# Mutating a minibinder against a fungal phosphatase domain

A protein surface that mixes exposed aromatic rings with acidic and basic side chains poses a double problem: a binder must cover the rings without leaving the neighboring charges buried and unpaired. Such a surface, formed largely by loops, was the site on the Swiss Army Knife protein from Pleurotus, a DSP-PTPase phosphatase domain-containing protein. All structures were predicted, and the binding outcomes were computed from them rather than measured.

Target sequence: MASGLPNSGKWPMGKKDTKLADDAAKVQWFRFMEVDKYVASGHKLYRSSAPNYKGKDEDQEMTASRAAFLKKIGIDCLISFNHVKYSAKEEGYLKANGITYLWLQVPDFQPSTEKQVDDAYRMYKKHKATLVHCGFGWGRTGTAICALQLFCEKGANPPEKLWGEVDGGDQVETKEQIAMLADLKKKLIAGKIKN

Starting minibinder, 81 residues: MKVFKFKVDLEDGMIADLTVKQKGDDASAKIIVRRGDKKSEVENKLYVNYKGQYLTRVYFMGKIVFFKIDLKKKEVLWNIQ

The predicted pose of the binder on its target:
């Protein structure tokens, strides 16, 4: 039936050639970027893959050098939506570098819950610079990033056209992830959430 | 059950063969990515994005090949990270 052309094509990914992305790649950390739109003043936000991601959530590996990389950037909070938790040894590397760790477990391609993103927002607002990641660094991460932006903007931003897999968008992937965000936005606009 | 087959010329001599099986709301794909004598073969459950496209990923030669499979358009979009 379908083969190569015309039934195929390369689609753009939400990535940006930056010094930050290049430096992160040197420690095998991918899709690492700052989120500078629709964030709270005084609270920087970053997003990425899990460190060492090679296609599976279980590839996640925190090391002393990777935790030091986060400290060098000024990140003092890491919120993971990965299906896999950091081990005690890995948490130790984060702690040694002054990085608070919050694990909000979400299976790949599934939505986070409103409680999870509320907890993420409260933690984000307690720190100077927060990294949010999952395994790959899109879907679950994008959902969390979009949720944080919605919290910061009381539901007014980002517009829904920027939630998905578009240039400049948050890279939310599944319709279930979109549905959770739509419900969150509705509640935030209606003033039904106490953040 | 519906079956769809795609052959996709990626980049740098890489080729992907995808066999998608769809039964109701569930879908899976057998995916083979090859370049010369190297290959990766997986069978993955597929998830639907907000545009109705199925999503999957395959690790191959140190990279992740991403697929969006639109069964209605009989189209496969890809990227490599």
């Amino acid at each position: 039936m379908a083969s190569g052309l015309p039934n195929s094509g390369k689609w753009p990914m939400g990535k940006k050639d930056t010094k930050l992305a290049d430096d992160a790649a040197k420690v095998q950390w991918f899709r690492f970027m700052e989120v500078d739109k629709y964030v709270a003043s005084g609270h920087k936000l970053y997003r990425s893959s899990a460190p060492n991601y090679k296609g599976k959530d279980e590839d996640q590996e925190m090391t002393a050098s990777r935790a030091a990389f986060l400290k060098k950037i000024g990140i003092d909070c890491l919120i993971s939506f990965n299906h896999v938790k950091y081990s005690a040894k890995e948490e130790g590397y984060l702690k040694a570098n002054g990085i608070t760790y919050l694990w909000l477990q979400v299976p790949d391609f599934q939505p986070s819950t409103e409680k999870q993103v509320d907890d993420a927002y409260r933690m984000y607002k307690k720190h100077k610079a927060t990294l949010v990641h999952c395994g790959f660094g899109w879907g679950r991460t994008g959902t969390a990033i979009c949720a944080l932006q919605l919290f910061c903007e009381k539901g007014a931003n980002p517009p829904e056209k920027l939630w998905g897999e578009v240039d400049g968008g948050d890279q939310v992937e599944t319709k279930e992830q979109i549905a959770m965000l739509a419900d969150l936005k509705k509640k935030l606009i209606a003033g039904k959430i106490k953040n | 059950m519906k079956v769809f087959k795609f052959k996709v010329d990626l980049e740098d001599g890489m080729i992907a063969d995808l066999t998608v099986k769809q039964k109701g709301d569930d879908a899976s794909a057998k995916i083979i990515v090859r370049r010369g004598d190297k290959k990766s073969e997986v069978e993955n459950k597929l998830y639907v994005n907000y545009k109705g496209q199925y999503l999957t990923r395959v690790y191959f030669m140190g990279k992740i090949v991403f697929f969006k499979i639109d069964l209605k358009k009989k189209e496969v979009l890809w990227n490599i990270q």

In the starting model, the binder faced the target mainly with strands 5 to 8, the last of which paired with the backbone of the target's N-terminal region. Every mutation was made in the binder, on the best design so far.

## Trial 1: F66I + K68Y

Variant F66I + K68Y showed a large gain in predicted affinity. On binder strand 7, Phe66 had lain against target Met13 and Phe136, whereas Ile66 met Phe136 and Trp138. Lys68 had rested on target Trp11, while Tyr68 only grazed Trp138 and Val166.

The binder also shifted, gaining a backbone hydrogen bond from its Val48 to target Lys175 and losing, among other contacts, the salt bridge from its Glu11 to target Lys10. Nonpolar contact with both target rings may have helped, but neither mutation could be credited alone. Both were carried forward.

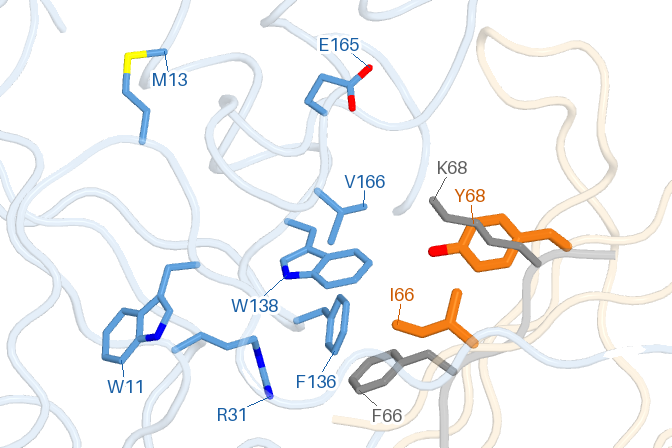
F66I + K68Y near target Trp11, Met13, Phe136 and Trp138, with old side chains in gray, new ones in orange and target residues in blue. Throughout, dashed lines are the polar contacts of just the one model drawn; the description keeps to bonds found in a majority of the models.

## Trial 2: K7F + R57E

When placed in the best design so far, K7F + R57E appeared highly unfavorable to predicted binding. No reliable pose emerged. Binder Lys7, on strand 1, had made no lasting contact, but Arg57, on strand 6, had formed salt bridges with target Asp108 and Glu173 while lying against Phe109 and Phe136. A glutamate would probably be repelled by those two acids, although Phe7 may also have contributed. The pair was discarded.

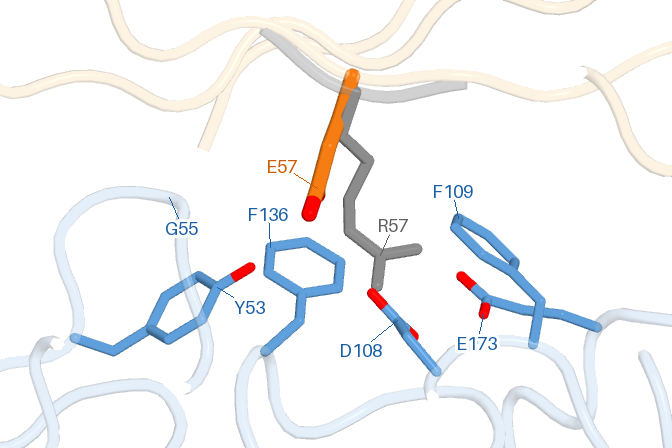
R57E, laid onto the earlier pose, among target Asp108, Phe109, Phe136 and Glu173.

## Trial 3: V48D + Y50E

According to the structural model, V48D + Y50E greatly increased binding. On binder strand 5, Asp48 kept the valine's backbone hydrogen bond and packing with target Lys175 and added a salt bridge to it, though close to the like charge of target Glu176. In the adjoining binder loop, Glu50 retained contact with target Ile178 but gave up the tyrosine's hydrogen bonds to target Gly164 and Glu173.

Added negative charge near the lysine was a plausible cause, but this trial could not separate the mutations. Both were kept.

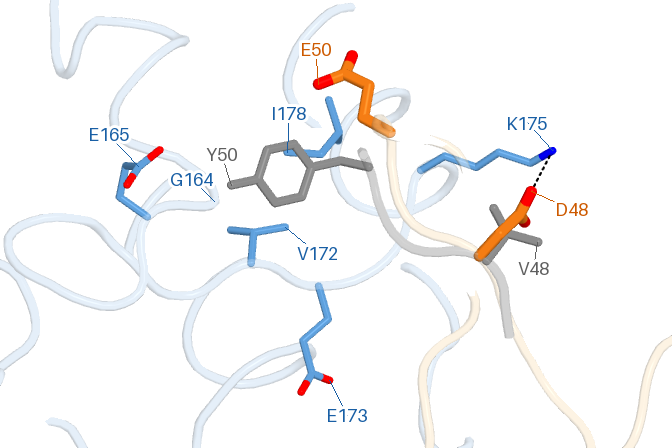
V48D + Y50E beside target Gly164, Glu173, Lys175 and Ile178.

## Trial 4: D48Q + I80S

D48Q + I80S left predicted affinity about level. Binder Gln48 replaced the salt bridge to target Lys175 with a neutral hydrogen bond and preserved the backbone bond. Position 80, on strand 8, had no persistent target contact as either residue. The charge at 48 thus seemed dispensable, and neither mutation was adopted.

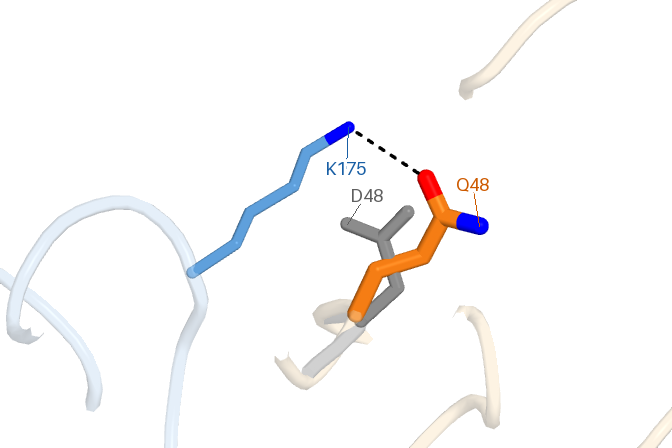
D48Q beside target Lys175.

## Trial 5: L55F + R57E

Variant L55F + R57E suffered a large loss in predicted affinity and could not be placed with confidence. Binder Leu55, on strand 6, had rested against target Glu173, which also paired with binder Arg57. The variant enlarged the first side chain and reversed the charge of the second, so either could have disrupted this patch. It was set aside.

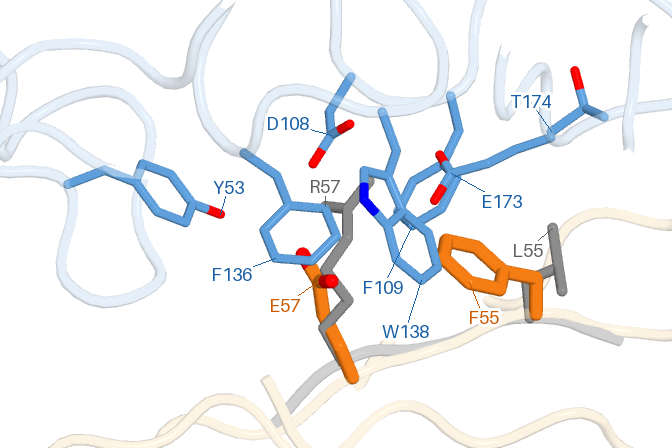
L55F + R57E, superimposed on the earlier pose, near target Asp108, Phe109 and Glu173.

## Trial 6: D48A

D48A seemed inconsequential for predicted binding and was not retained. Binder Ala48 lost the salt bridge and packing with target Lys175, along with the proximity to Glu176, leaving only the backbone hydrogen bond. Since aspartate, glutamine and alanine fared alike, the backbone probably mattered more than the side chain. This also made the salt bridge a doubtful explanation for trial 3.

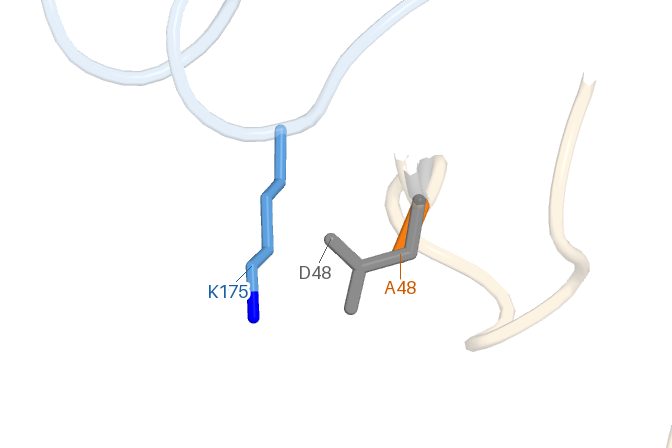
D48A next to target Lys175.

## Trial 7: D9N + Q81K

In the model, D9N + Q81K sharply decreased binding. Binder position 9, on strand 1, had no stable contact before or after. At the binder's C-terminus, Gln81 had touched target Phe136 and Trp138, whereas Lys81 reached only Trp138. Both mutations made the binder more positive, which may have been unfavorable, but the one lost contact hardly explained so large a drop. Both were dropped.

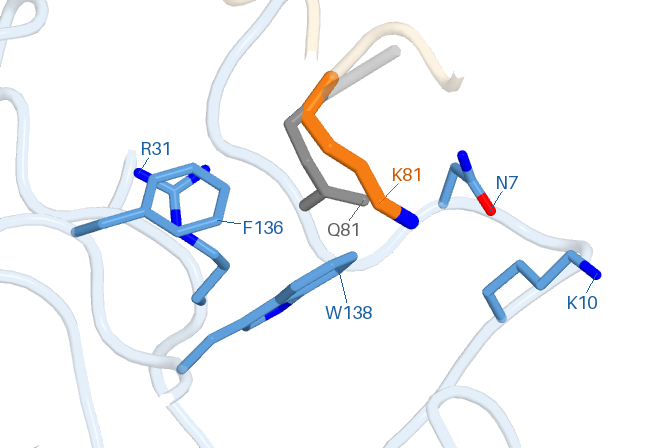
Q81K near target Arg31, Phe136 and Trp138.

## Trial 8: T56G + W78Y

For T56G + W78Y, predicted affinity was essentially unchanged. Binder position 56, on strand 6, stayed clear of the target. On strand 8, Trp78 had packed against target Leu5, and the smaller Tyr78 lay against Ser3 and Gly4 instead. The target's N-terminal segment apparently accommodated either ring. The best design so far stood.

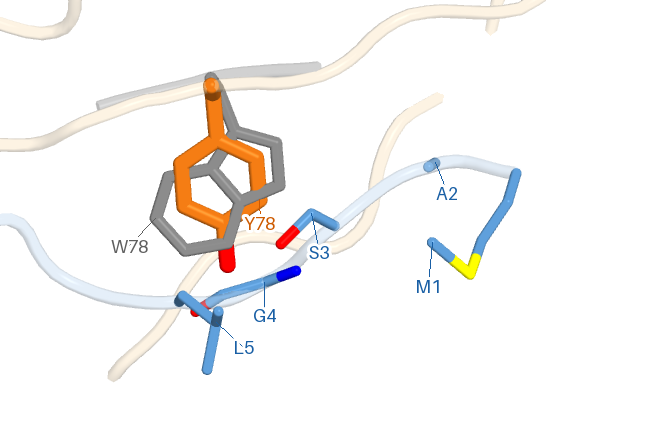
W78Y along target residues Met1 to Leu5.

## Trial 9: I64V + N79Q

Variant I64V + N79Q showed no appreciable change in computed affinity, although the pose shifted. On binder strand 7, the shorter Val64 kept target Phe136 but lost Tyr53. On strand 8, Gln79 exchanged the asparagine's packing and hydrogen bond with target Asn7 for contact with Trp138. These contacts were either minor or offset one another, and the pair was not kept.

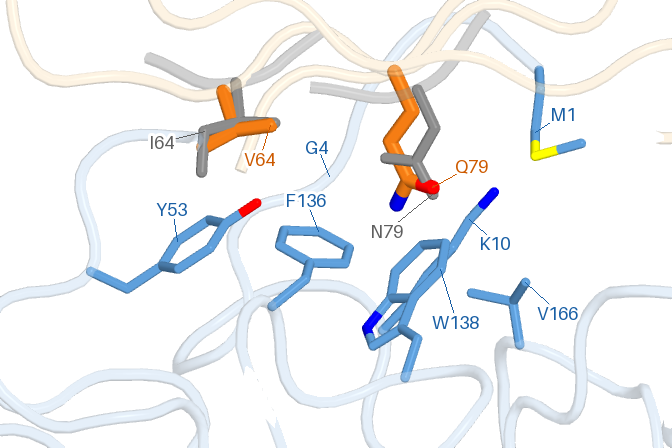
I64V + N79Q near target Tyr53, Phe136 and Trp138.

## Trial 10: Y47D + N79F

Y47D + N79F appeared strongly unfavorable to predicted binding. Binder Tyr47, on strand 5, had covered target Phe109, while Asp47 made no consistent contact. Phe79 left target Asn7 for Phe136 and Trp138, and the binder adopted a different pose. Uncovering Phe109 may have been costly, or the new ring may have drawn the binder out of position. Neither mutation was retained.

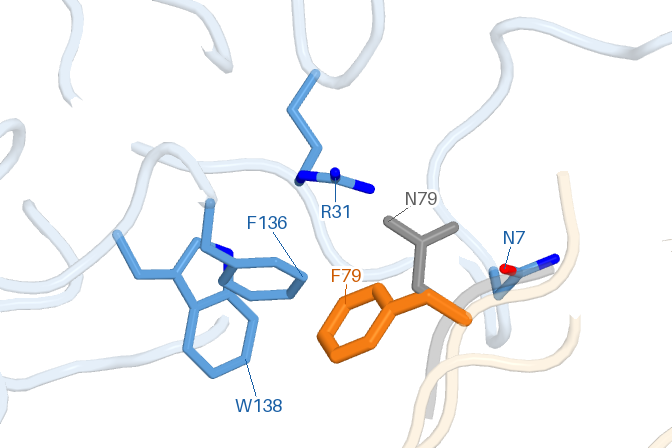
N79F near target Asn7, Phe136 and Trp138, with the old binder laid onto the new pose.

## Trial 11: L55F

According to the model, L55F alone greatly weakened binding, and it was discarded. Binder Phe55 kept the leucine's contact with target Glu173 and added Phe109, so the contacts did not explain the loss. A rigid ring may have fitted poorly so near binder Arg57 and its partners. This mutation could by itself have accounted for much of the loss in trial 5.

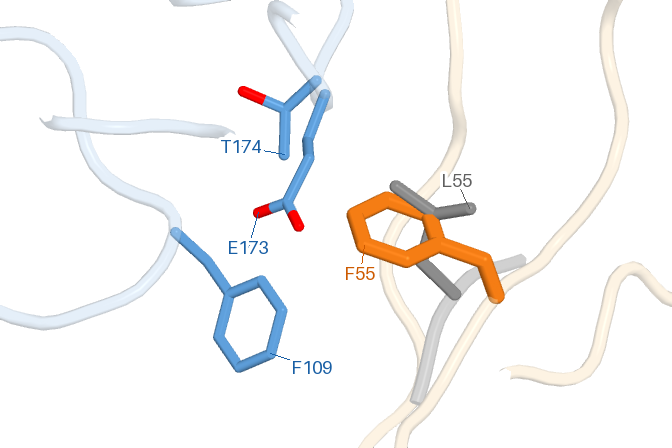
L55F beside target Phe109, Glu173 and Thr174.

## Trial 12: R57Y + N79Y

R57Y + N79Y brought a steep fall in predicted affinity, with no dependable pose. Binder Tyr57 offered a ring to the target's phenylalanines but no charge for Asp108 and Glu173, while Tyr79 replaced the asparagine that had bonded to target Asn7. The missing salt bridges were a likely cause, though an aromatic residue at 79 had also accompanied the loss in trial 10. The variant was abandoned.

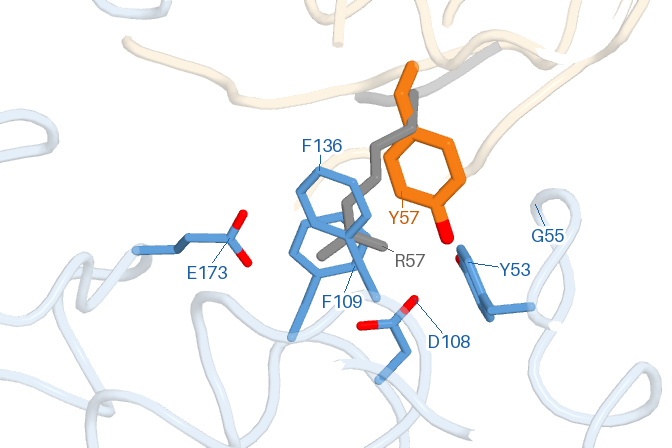
R57Y, placed on the earlier pose, among target Asp108, Phe109, Phe136 and Glu173.

## Trial 13: R57F + I66L

Variant R57F + I66L lost heavily in predicted affinity, and its placement was uncertain. Binder Phe57 could offer neither charge nor side-chain hydrogen bonds to the two target acids. Leu66 was a milder change to the isoleucine that had met target Phe136 and Trp138. Removal of the arginine seemed the likelier cause, and neither mutation went forward.

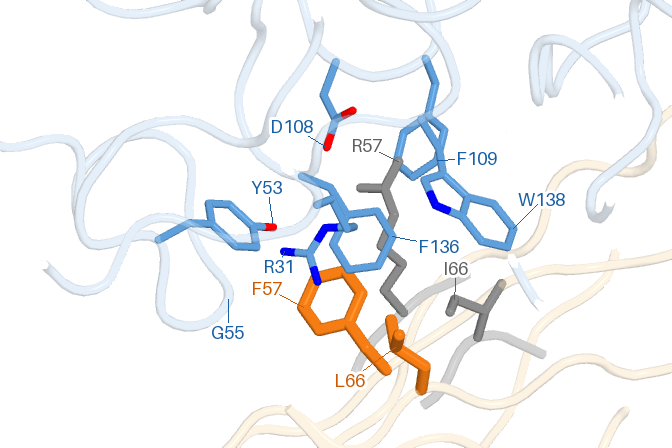
R57F + I66L near target Asp108, Phe109, Phe136 and Trp138.

## Trial 14: Y59Q

Y59Q seemed to matter little to predicted binding. On binder strand 6, Tyr59 had lain across target Lys54 and Gly55. Gln59 still touched Lys54 and formed a hydrogen bond to its backbone, perhaps compensating for the lost ring. Tyrosine was retained.

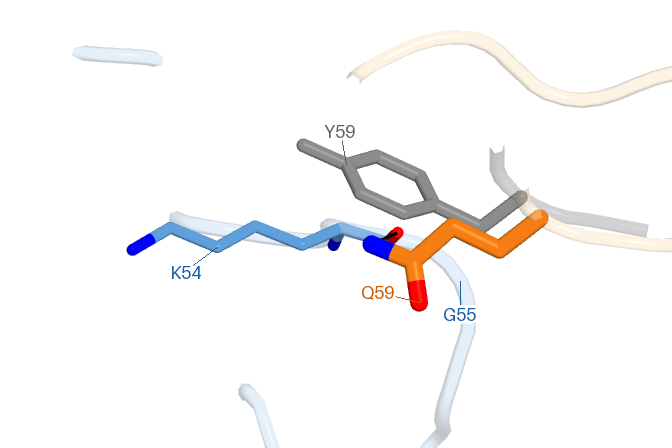
Y59Q beside target Lys54 and Gly55.

## Trial 15: Y47W + R57N

The model indicated that Y47W + R57N severely reduced binding, and it gave no trustworthy pose. Binder Trp47 enlarged the ring that had covered target Phe109, while Asn57 was neutral and probably too short to span target Asp108 and Glu173. The two effects could not be separated, and both mutations were discarded.

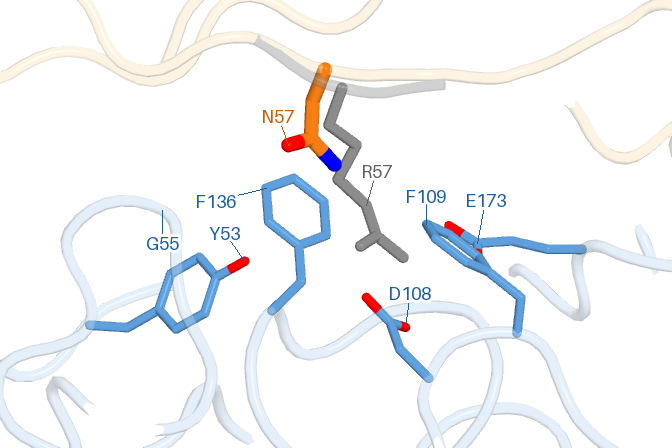
R57N among target Asp108, Phe109, Phe136 and Glu173.

## Trial 16: R57H

R57H produced a large drop in predicted affinity and was not kept. Binder His57 still packed against target Phe109 and Phe136 and formed a hydrogen bond with Glu173, but both salt bridges were gone. This single mutation isolated the position and suggested that packing could not replace a long, positively charged side chain, consistent with every other substitution of Arg57.

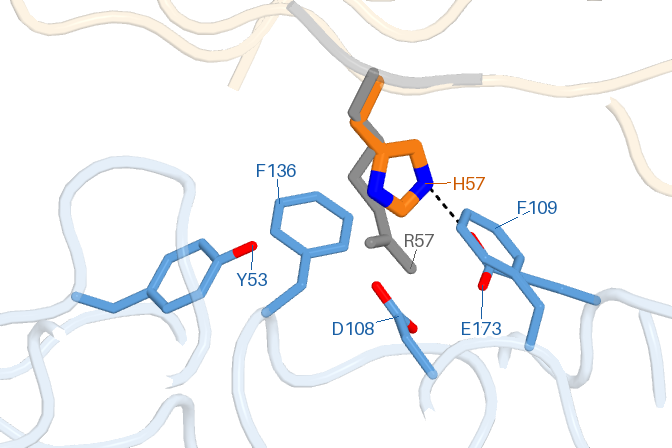
R57H near target Asp108, Phe109, Phe136 and Glu173.

## Trial 17: L55I

Variant L55I matched the best design so far in predicted affinity and did not replace it. Binder Ile55 touched target Phe109 and Glu173, just as Phe55 had, but without the penalty. Size and shape therefore seemed more important here than which residues were contacted.

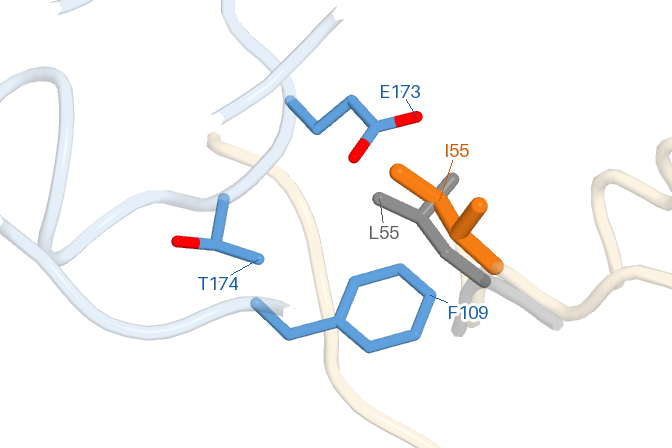
L55I next to target Phe109, Glu173 and Thr174.

## Trial 18: I66Y

I66Y appeared favorable to predicted binding, giving a clear gain. Binder Tyr66 preserved the isoleucine's contacts with target Phe136 and Trp138, and also reached Glu173 with packing and a hydrogen bond. Binder Tyr59 lost its contact with target Gly55. Tyrosine probably suited this mixed patch because its ring could meet the aromatic residues while its hydroxyl, absent from the original phenylalanine, engaged the acid. The mutation was kept.

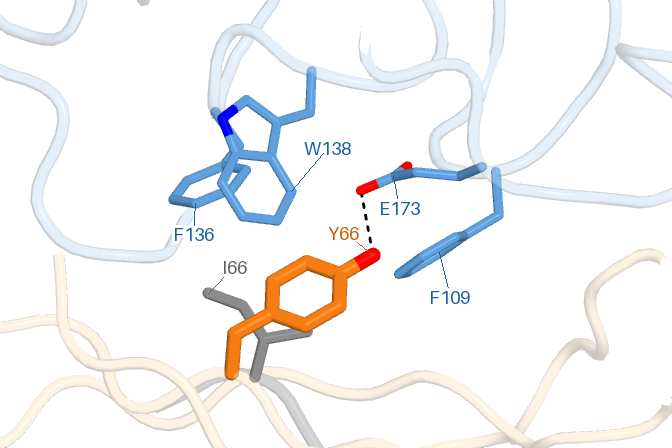
I66Y among target Phe109, Phe136, Trp138 and Glu173.

## The resulting design

The best design overall carried V48D + Y50E + F66Y + K68Y relative to the start. It had a confidently modelled interface and was predicted to bind far better than the starting design.

Final sequence: MKVFKFKVDLEDGMIADLTVKQKGDDASAKIIVRRGDKKSEVENKLYDNEKGQYLTRVYFMGKIVYFYIDLKKKEVLWNIQ

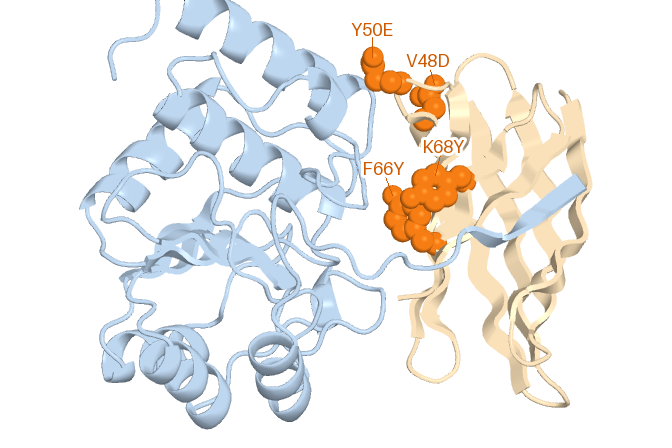
The whole final complex, with the target in pale blue, the binder in pale orange and side chains that differ from the start as orange spheres.

## What the target wants from a binder

The predictions favored a binder that served both the acids and the rings at the center of the site. Arginine at binder position 57 paired with target Asp108 and Glu173 while lying against Phe109 and Phe136, and tyrosine at 66 linked target Phe136 and Trp138 to Glu173. Position 55 suited leucine or isoleucine. Tyr47 and Gln81 seemed worth preserving, though each was changed only alongside another mutation.

Around this center, the models favored a backbone hydrogen bond from binder position 48 to target Lys175, with latitude in the side chain. Glu50, beside target Lys175 and Ile178, and Tyr68, finally against target Leu5, each arrived in a favorable pair without being isolated. Positions 59, 64 and 78 tolerated the substitutions tried.

The predictions argued most firmly against replacing Arg57 or placing phenylalanine at 55. Less certainly, they disfavored aromatic residues at 79 and the added positive charge of D9N + Q81K.